# Designing a nanobody against a DUF3024 domain-containing protein from Saprospirales

Target sequence: MKSKDIQKGTTPEQAHELLYKYHEFIRPPEEIRNKLDIGYSFDGRYIEFFEIRPDWTDKTIIRHHPYAKIRYVKAHGVWRLFWRRASGKWETYKPFPESSDLGDLLEVIDEDSYGCFKG

Starting nanobody, numbered sequentially along the chain: EVQLVESGGGLVQPGGSLRLSCTASGMIFNILAMGWYRQAPGNQRELAATITRKGSKYYADSVKGRFTISRDKNTVYLQMNSLKPEDTAVYYCHLWVGISPGSPAEYWGQGTQVTVSS

Modelled complex:
Amino acid sequence: MKSKDIQKGTTPEQAHELLYKYHEFIRPPEEIRNKLDIGYSFDGRYIEFFEIRPDWTDKTIIRHHPYAKIRYVKAHGVWRLFWRRASGKWETYKPFPESSDLGDLLEVIDEDSYGCFKG
Amino acid sequence: EVQLVESGGGLVQPGGSLRLSCTASGMIFNILAMGWYRQAPGNQRELAATITRKGSKYYADSVKGRFTISRDKNTVYLQMNSLKPEDTAVYYCHLWVGISPGSPAEYWGQGTQVTVSS
């Protein structure tokens, strides 16, 4: 077995299933989803997580509030983690900026309960 | 307020070892991560290693396998083995502190010199 033949970390192809399972795990109970839900998008390169809530003044409008973004960097085989400041700007998550294992970043998002991601 | 006290730097030959420590004191709540950045002359400050509150560890590729980060309460340690001249830098202790969602605070130590020279 050659070192180049050993798959390291999470590939974008593998990420689809991991994200599906992760989303099932973090999603609120069905009965409260009309007030608060969690969604994500993944285009093969960028993952974005967001809270889903009705607009406070017009409840026919559904708002997405992004709180985490993860970018796959193919050249290095790593995923990079970003957080969203109150200003709306995206910044690198300095304490744990990247991992080849996508699951590591999902764990980091979950444990940052009073910091950079949804609280 | 918050104080960071770093120690353990010095001069060492290639292949040697050093152990850095950094203790955070003062009114500190919710330290989400502690870590070490380093800056060689003429370069930008770069992340070397971090450890989160739950114990997850990150290492830059340049130090992975040679450096080990650990944490005991408000003290973070960096065990540096198999040191190379390229590791010569000022090493800065760094805290990532949760205040409120979207508003983390960062605190930096004054830095400790590590010199690897034959």

All structures and binding outcomes here are predictions from modeled target–binder complexes, not measurements.

## L to N at position 32, Y to L at position 58, S to A at position 100

These replacements, one in each of the binder's CDRs, are predicted to diminish binding relative to the starting design, which remains the current lead. Neither sequence yields a reliable model of the complex, so contacts cannot explain the difference.

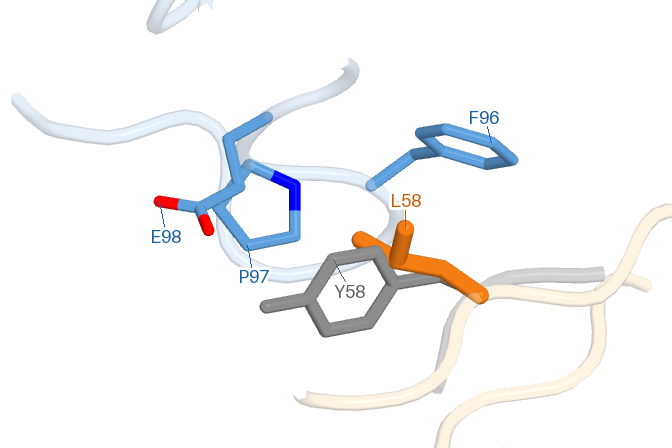
Y to L at binder position 58 near target F96, P97 and E98, with the old side chain gray, the new one orange and target residues blue. Dashes in these pictures mark polar contacts in a single prediction; a bond that most other predictions lack is treated as absent in the text.

## Y to R at position 58

This CDR2 candidate underperforms in silico and is dropped. It trades an aromatic ring for a flexible, positively charged side chain, but the binder's placement is uncertain both before and after.

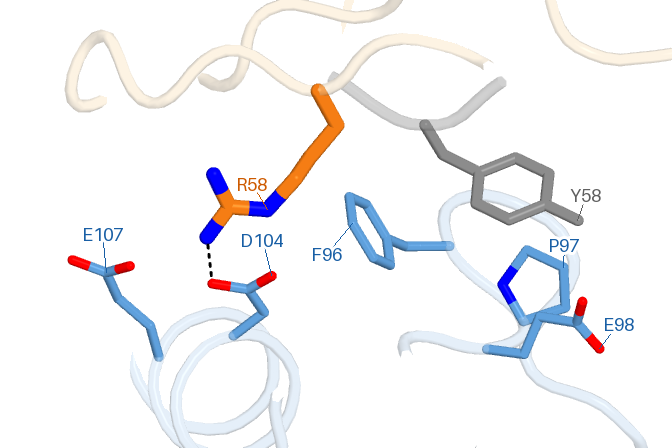
Y to R at binder position 58, with target F96, P97, E98, D104 and E107.

## L to I at position 32, S to R at position 56, S to D at position 103

The predicted effect is positive, and this candidate becomes the current lead. A credible complex now emerges. In CDR2, binder R56 rests against target F96 and E107 and forms salt bridges with E107 and E111, as suits a long, basic side chain facing an acidic helix.

Binder I32 in CDR1 only grazes the target around P95 and D112, and binder D103 in CDR3 lightly touches target W83, R85 and G115. The arginine is a plausible contributor, but its effect is not isolated.

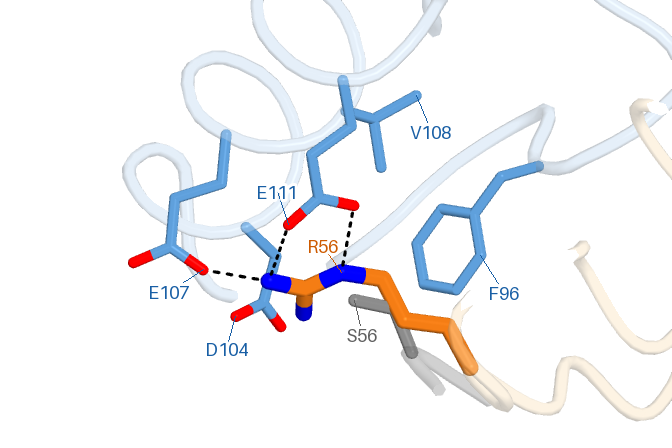
S to R at binder position 56, with target F96, D104, E107, V108 and E111.

## W to Q at position 96

This CDR3 replacement is expected to reduce affinity sharply and is rejected. Binder W96 lies against target W83, K94, P95 and C116, whereas the glutamine version has no dependable docking. A polar amide is probably a poor substitute for a ring on this largely nonpolar patch.

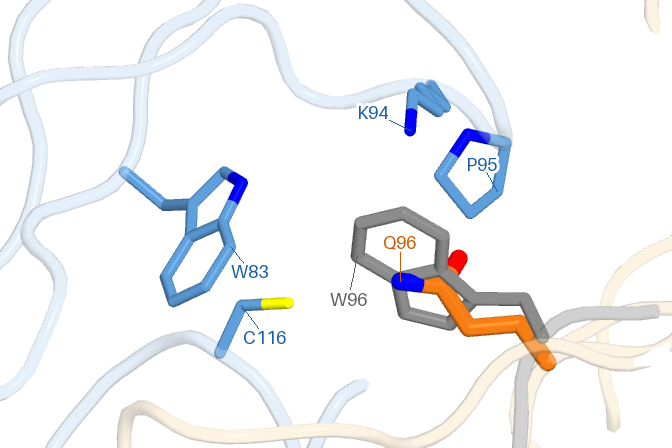
W to Q at binder position 96, with target W83, K94, P95 and C116.

## N to W at position 30, K to H at position 54

Together these are predicted to diminish binding greatly, so the current lead stands. In the lead, binder N30 in CDR1 hydrogen-bonds to the backbone of target S113 and contacts Y114, while binder K54 in CDR2 leans on target E111. The candidate has no well-defined binding mode. Either added bulk at 30 or lost charge at 54 could be responsible.

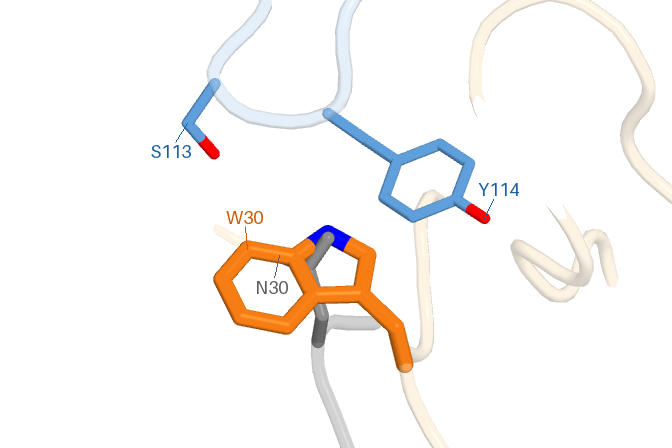
N to W at binder position 30, with target S113 and Y114.

## W to F at position 96

Phenylalanine outperforms tryptophan in silico and is carried forward. Binder F96 keeps contact with target P95 and C116 but gives up W83 and K94. Meanwhile, binder I32 and T52 settle onto target P95, and binder R56 packs against target E111. The smaller ring may preserve aromatic packing while letting its neighbors sit closer.

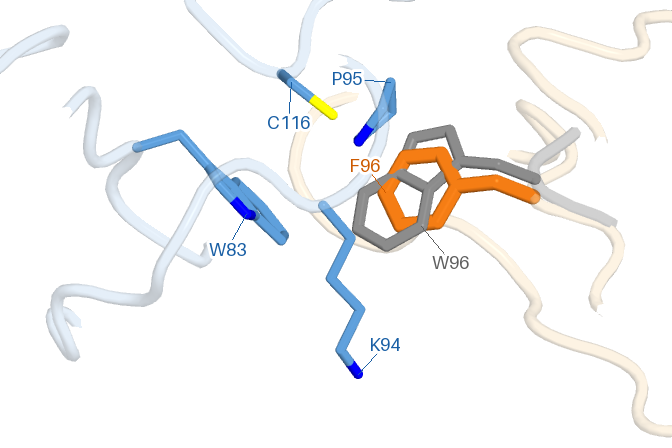
W to F at binder position 96, with target W83, K94, P95 and C116.

## N to D at position 30

Predicted affinity is essentially unchanged, and the current lead keeps N30. The similarly sized aspartate only brushes target Y114, against which asparagine packs. Elsewhere, binder T50 gains contact with target P95, while binder E106 approaches the like-charged target E91. These shifts may offset each other.

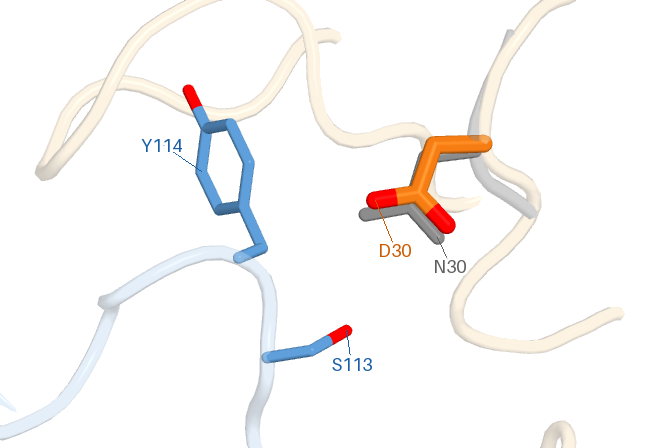
N to D at binder position 30, with target S113 and Y114.

## N to R at position 30, I to Y at position 99, D to E at position 103

The predicted effect is strongly negative, and none of these is retained. In the current lead, binder N30 sits against target Y114, binder I99 skims the same residue, and binder D103 forms a salt bridge with target R85. All three side chains grow, and the complex can no longer be modeled reliably. Crowding is possible, but no single replacement can be blamed.

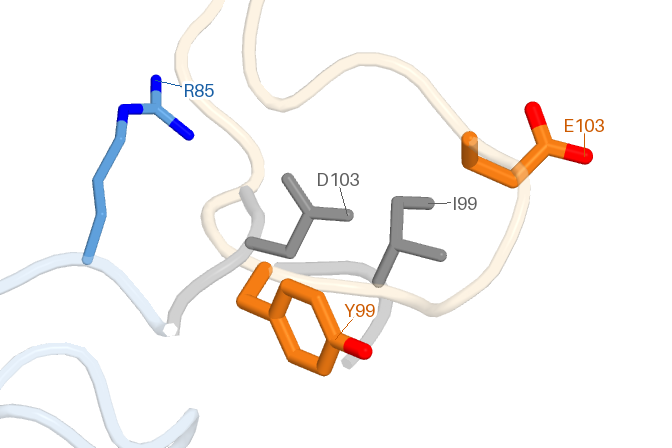
I to Y at binder position 99 and D to E at 103, laid onto the earlier design's pose, with target R85.

## N to R at position 30

On its own, this replacement is expected to reduce affinity substantially and is discarded. Binder R30 makes only glancing contact with target Y114. Binder F96 gains target W83, but binder T52 leaves target P95, binder R56 loses packing on target E107 and E111, and binder E106 nears the acidic target E91. The long side chain seems to disturb the seating of the other loops.

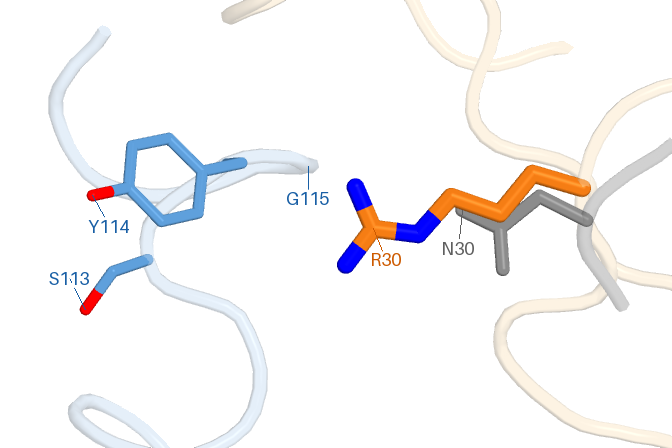
N to R at binder position 30, with target S113, Y114 and G115.

## E to D at position 106

This CDR3 candidate underperforms in silico, so E106 stays. The binder's glutamate both packs against target K94 and forms a salt bridge with it, while aspartate keeps only the bridge. Binder R56 also loses packing on target E111. Glutamate's extra methylene probably supplies useful contact beyond the charge pairing.

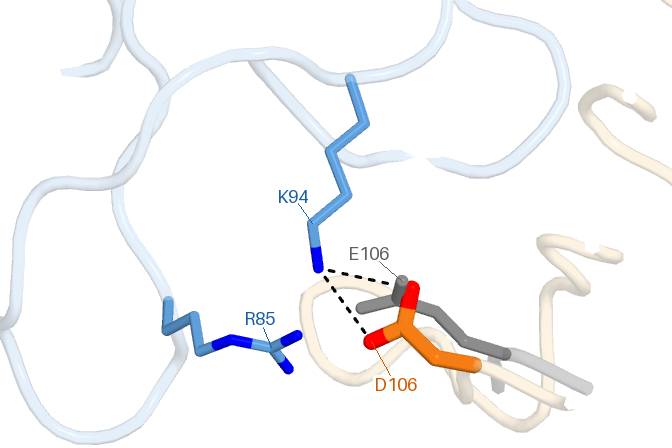
E to D at binder position 106, with target R85 and K94.

## T to F at position 50, Y to M at position 58

This CDR2 pair is predicted to diminish binding severely and is rejected. Binder T50 hydrogen-bonds to the backbone of target P95. Binder Y58 lies along target F96, P97 and E98 and hydrogen-bonds to E98. Both replacements remove a hydroxyl, and the candidate has no trustworthy placement. Either lost hydrogen bonds or altered shape could account for this.

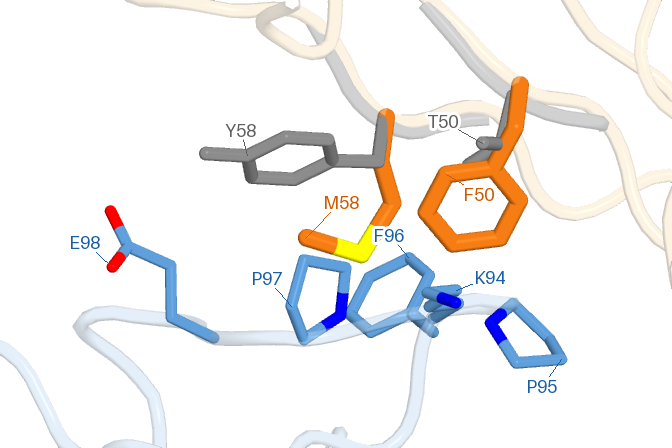
T to F at binder position 50 and Y to M at 58, laid onto the earlier design's pose, with target K94, P95, F96, P97 and E98.

## N to S at position 30

The predicted effect is negative, leaving the current lead in place. Binder S30 retains packing on target Y114 and even adds a hydrogen bond to it. However, binder R56 loses packing on target E111, and binder E106 moves near target E91. These shifts do not clearly explain the result, but a new hydrogen bond evidently does not guarantee a predicted gain.

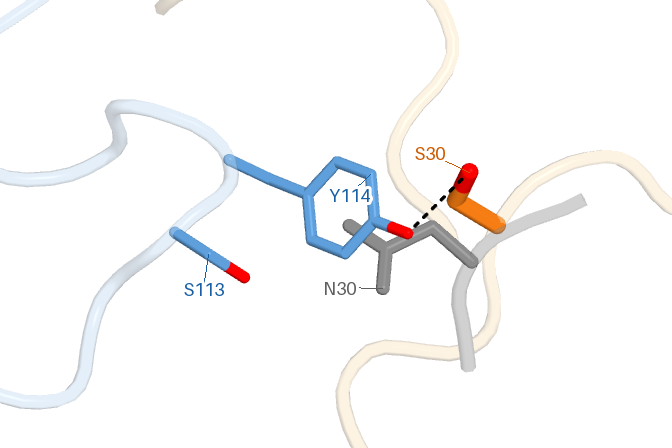
N to S at binder position 30, with target S113 and Y114.

## G to L at position 102

This CDR3 candidate performs about as well as the current lead in silico and is not adopted. Binder G102 makes backbone hydrogen bonds with target A86 and G115, whereas L102 has no persistent contact. Neighboring binder D103 appears to compensate, packing on target W83 and R85 and hydrogen-bonding to the backbone of A86.

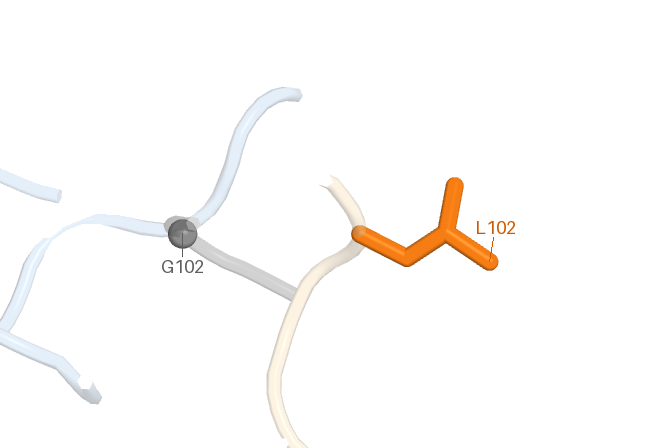
G to L at binder position 102, with the old binder laid onto the new pose and no target residue close enough to draw.

## F to W at position 96, S to D at position 100

These CDR3 replacements are expected to reduce affinity and are dropped. Binder W96 adds target W83, Y93 and K94 to its contacts with P95 and C116, while binder D100 only grazes target Y114 and G115. Yet binder I32 and T52 lose target P95, and binder E106 loses packing on target K94. This fits the earlier suggestion that tryptophan holds its neighbors away, although D100 may contribute.

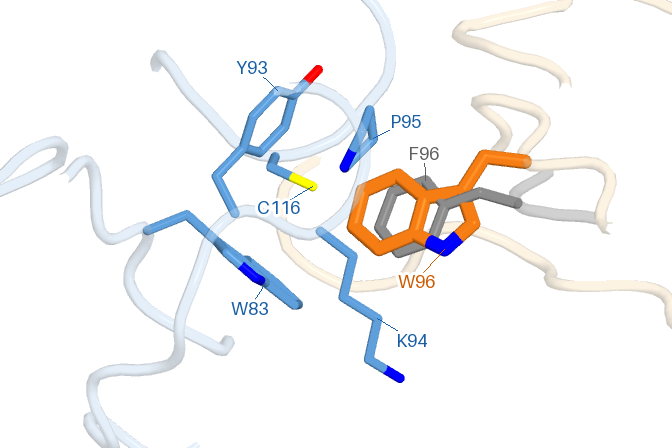
F to W at binder position 96, with target W83, Y93, K94, P95 and C116.

## K to A at position 57, P to A at position 104

This pair is predicted to boost binding and becomes the current lead. In CDR2, binder position 57 scarcely touches target F96 with either side chain. In CDR3, binder A104 keeps proline's packing on target W83, gives up C116, and gains a backbone hydrogen bond to R85. Binder F96 also reaches target W83, though binder R56 loses packing on target E111.

Replacing proline frees a backbone NH and relaxes the loop, which may help, but neither replacement is tested alone.

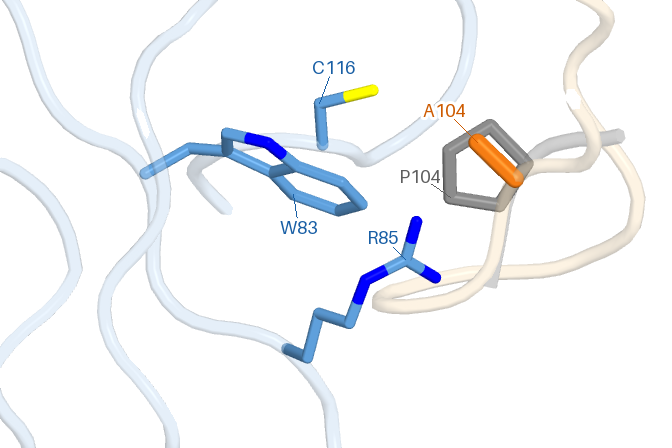
P to A at binder position 104, with target W83, R85 and C116.

## G to L at position 98

Leucine at this CDR3 position is expected to enhance affinity and joins the current lead. Binder G98 makes no lasting contact, whereas L98 rests on target G115. A target glycine leaves its backbone accessible, and the nonpolar side chain probably covers that otherwise unused surface.

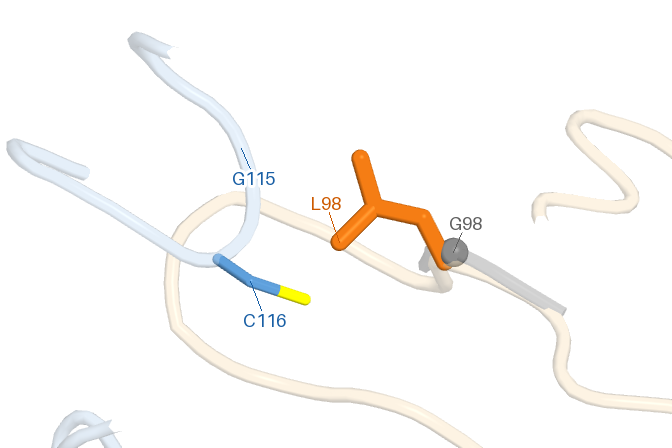
G to L at binder position 98, with target G115 and C116.

## N to R at position 30, I to V at position 31, A to S at position 33

The predicted effect of this CDR1 trio is neutral, and the current lead is kept. Binder positions 30 and 31 lack stable target contacts both before and after, and binder S33 sits against target P95 as A33 does. The unchanged contacts fit the unchanged prediction, though opposing effects could be hidden.

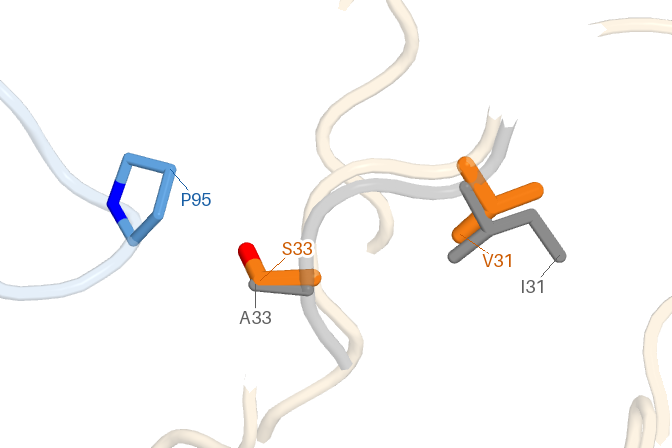
A to S at binder position 33 and I to V at 31, with target P95.

## T to V at position 52, D to L at position 103, A to R at position 104

This candidate underperforms badly in silico and is rejected. In the current lead, binder T52 contacts target P95, binder D103 pairs with target R85, and binder A104 engages target W83 and R85. The candidate has no convincing docked arrangement. Removing an acid and adding a base beside target R85 is plausibly unfavorable, but the replacements are not separated.

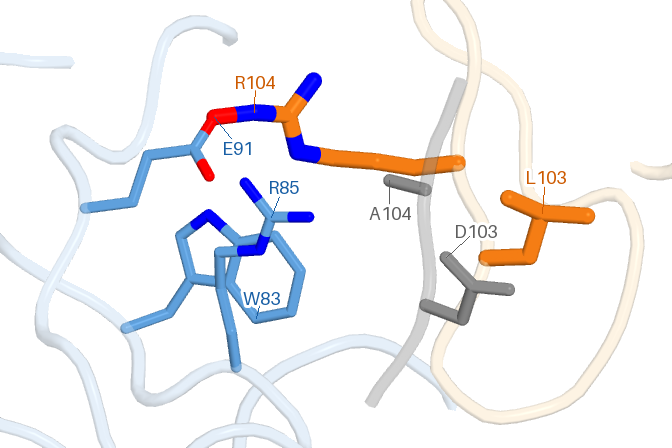
D to L at binder position 103 and A to R at 104, with target W83, R85 and E91.

## N to R at position 30

Made alone on the current lead, this replacement is predicted to diminish binding and is not kept. Binder R30 reaches target Y114, which N30 no longer steadily touches, but binder P101 loses contact with target G119. The gain in CDR1 may come at the expense of CDR3. Arginine's tolerance in the earlier CDR1 trio therefore seems to depend on the accompanying replacements.

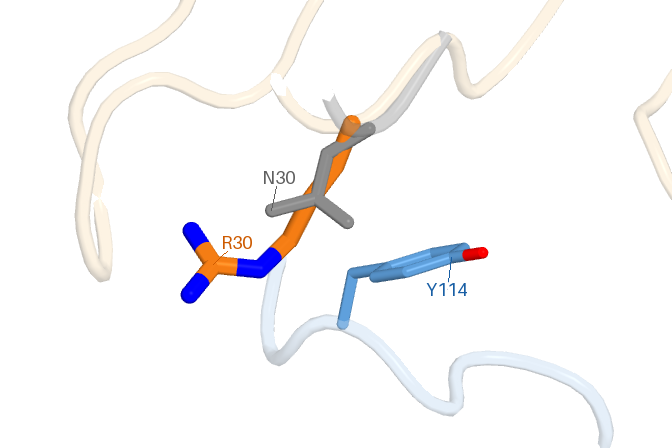
N to R at binder position 30, with target Y114.

## The resulting design

The best design overall carries I32, R56, A57, F96, L98, D103 and A104 as its replacements. It far outperforms the starting nanobody in silico, and its interface is modeled with confidence.

Final sequence: EVQLVESGGGLVQPGGSLRLSCTASGMIFNIIAMGWYRQAPGNQRELAATITRKGRAYYADSVKGRFTISRDKNTVYLQMNSLKPEDTAVYYCHLFVLISPGDAAEYWGQGTQVTVSS

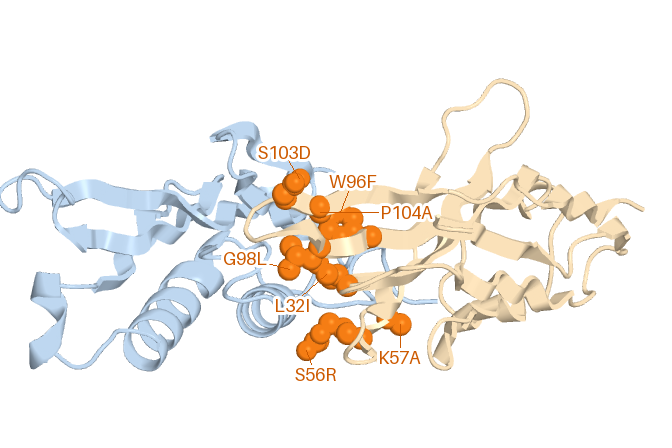
The whole final complex, with the target pale blue, the binder pale orange and side chains that differ from the start as orange spheres.

## What the predictions favor

The modeled interface centers on the target loop from K94 to E98. Binder I32, A33, T50 and T52 surround target P95 with small or branched side chains, while framework L47 and binder Y58 cover target P97. The predictions favor keeping the hydrogen-bonding hydroxyls at binder positions 50 and 58. At binder position 96, phenylalanine is preferred over both larger tryptophan and polar glutamine.

Complementary charges flank this center. Binder R56 pairs with target E107 and E111, and binder R53 with target D112. Binder D103 pairs with target R85, and binder E106 with target K94, where the longer acid is preferred.

CDR3 also fits against the target's backbone and strand residues. The favored design has nonpolar binder L98 on target G115, binder P101 on target G119, binder G102 hydrogen-bonding to target A86 and G115, and a small binder A104 beside target W83 and R85.

The predictions argue against lone arginine or serine replacements at binder position 30, and suggest caution over reversing the binder's charge near target R85. Above all, they disfavor gaining a local contact at the cost of packing elsewhere in the interface.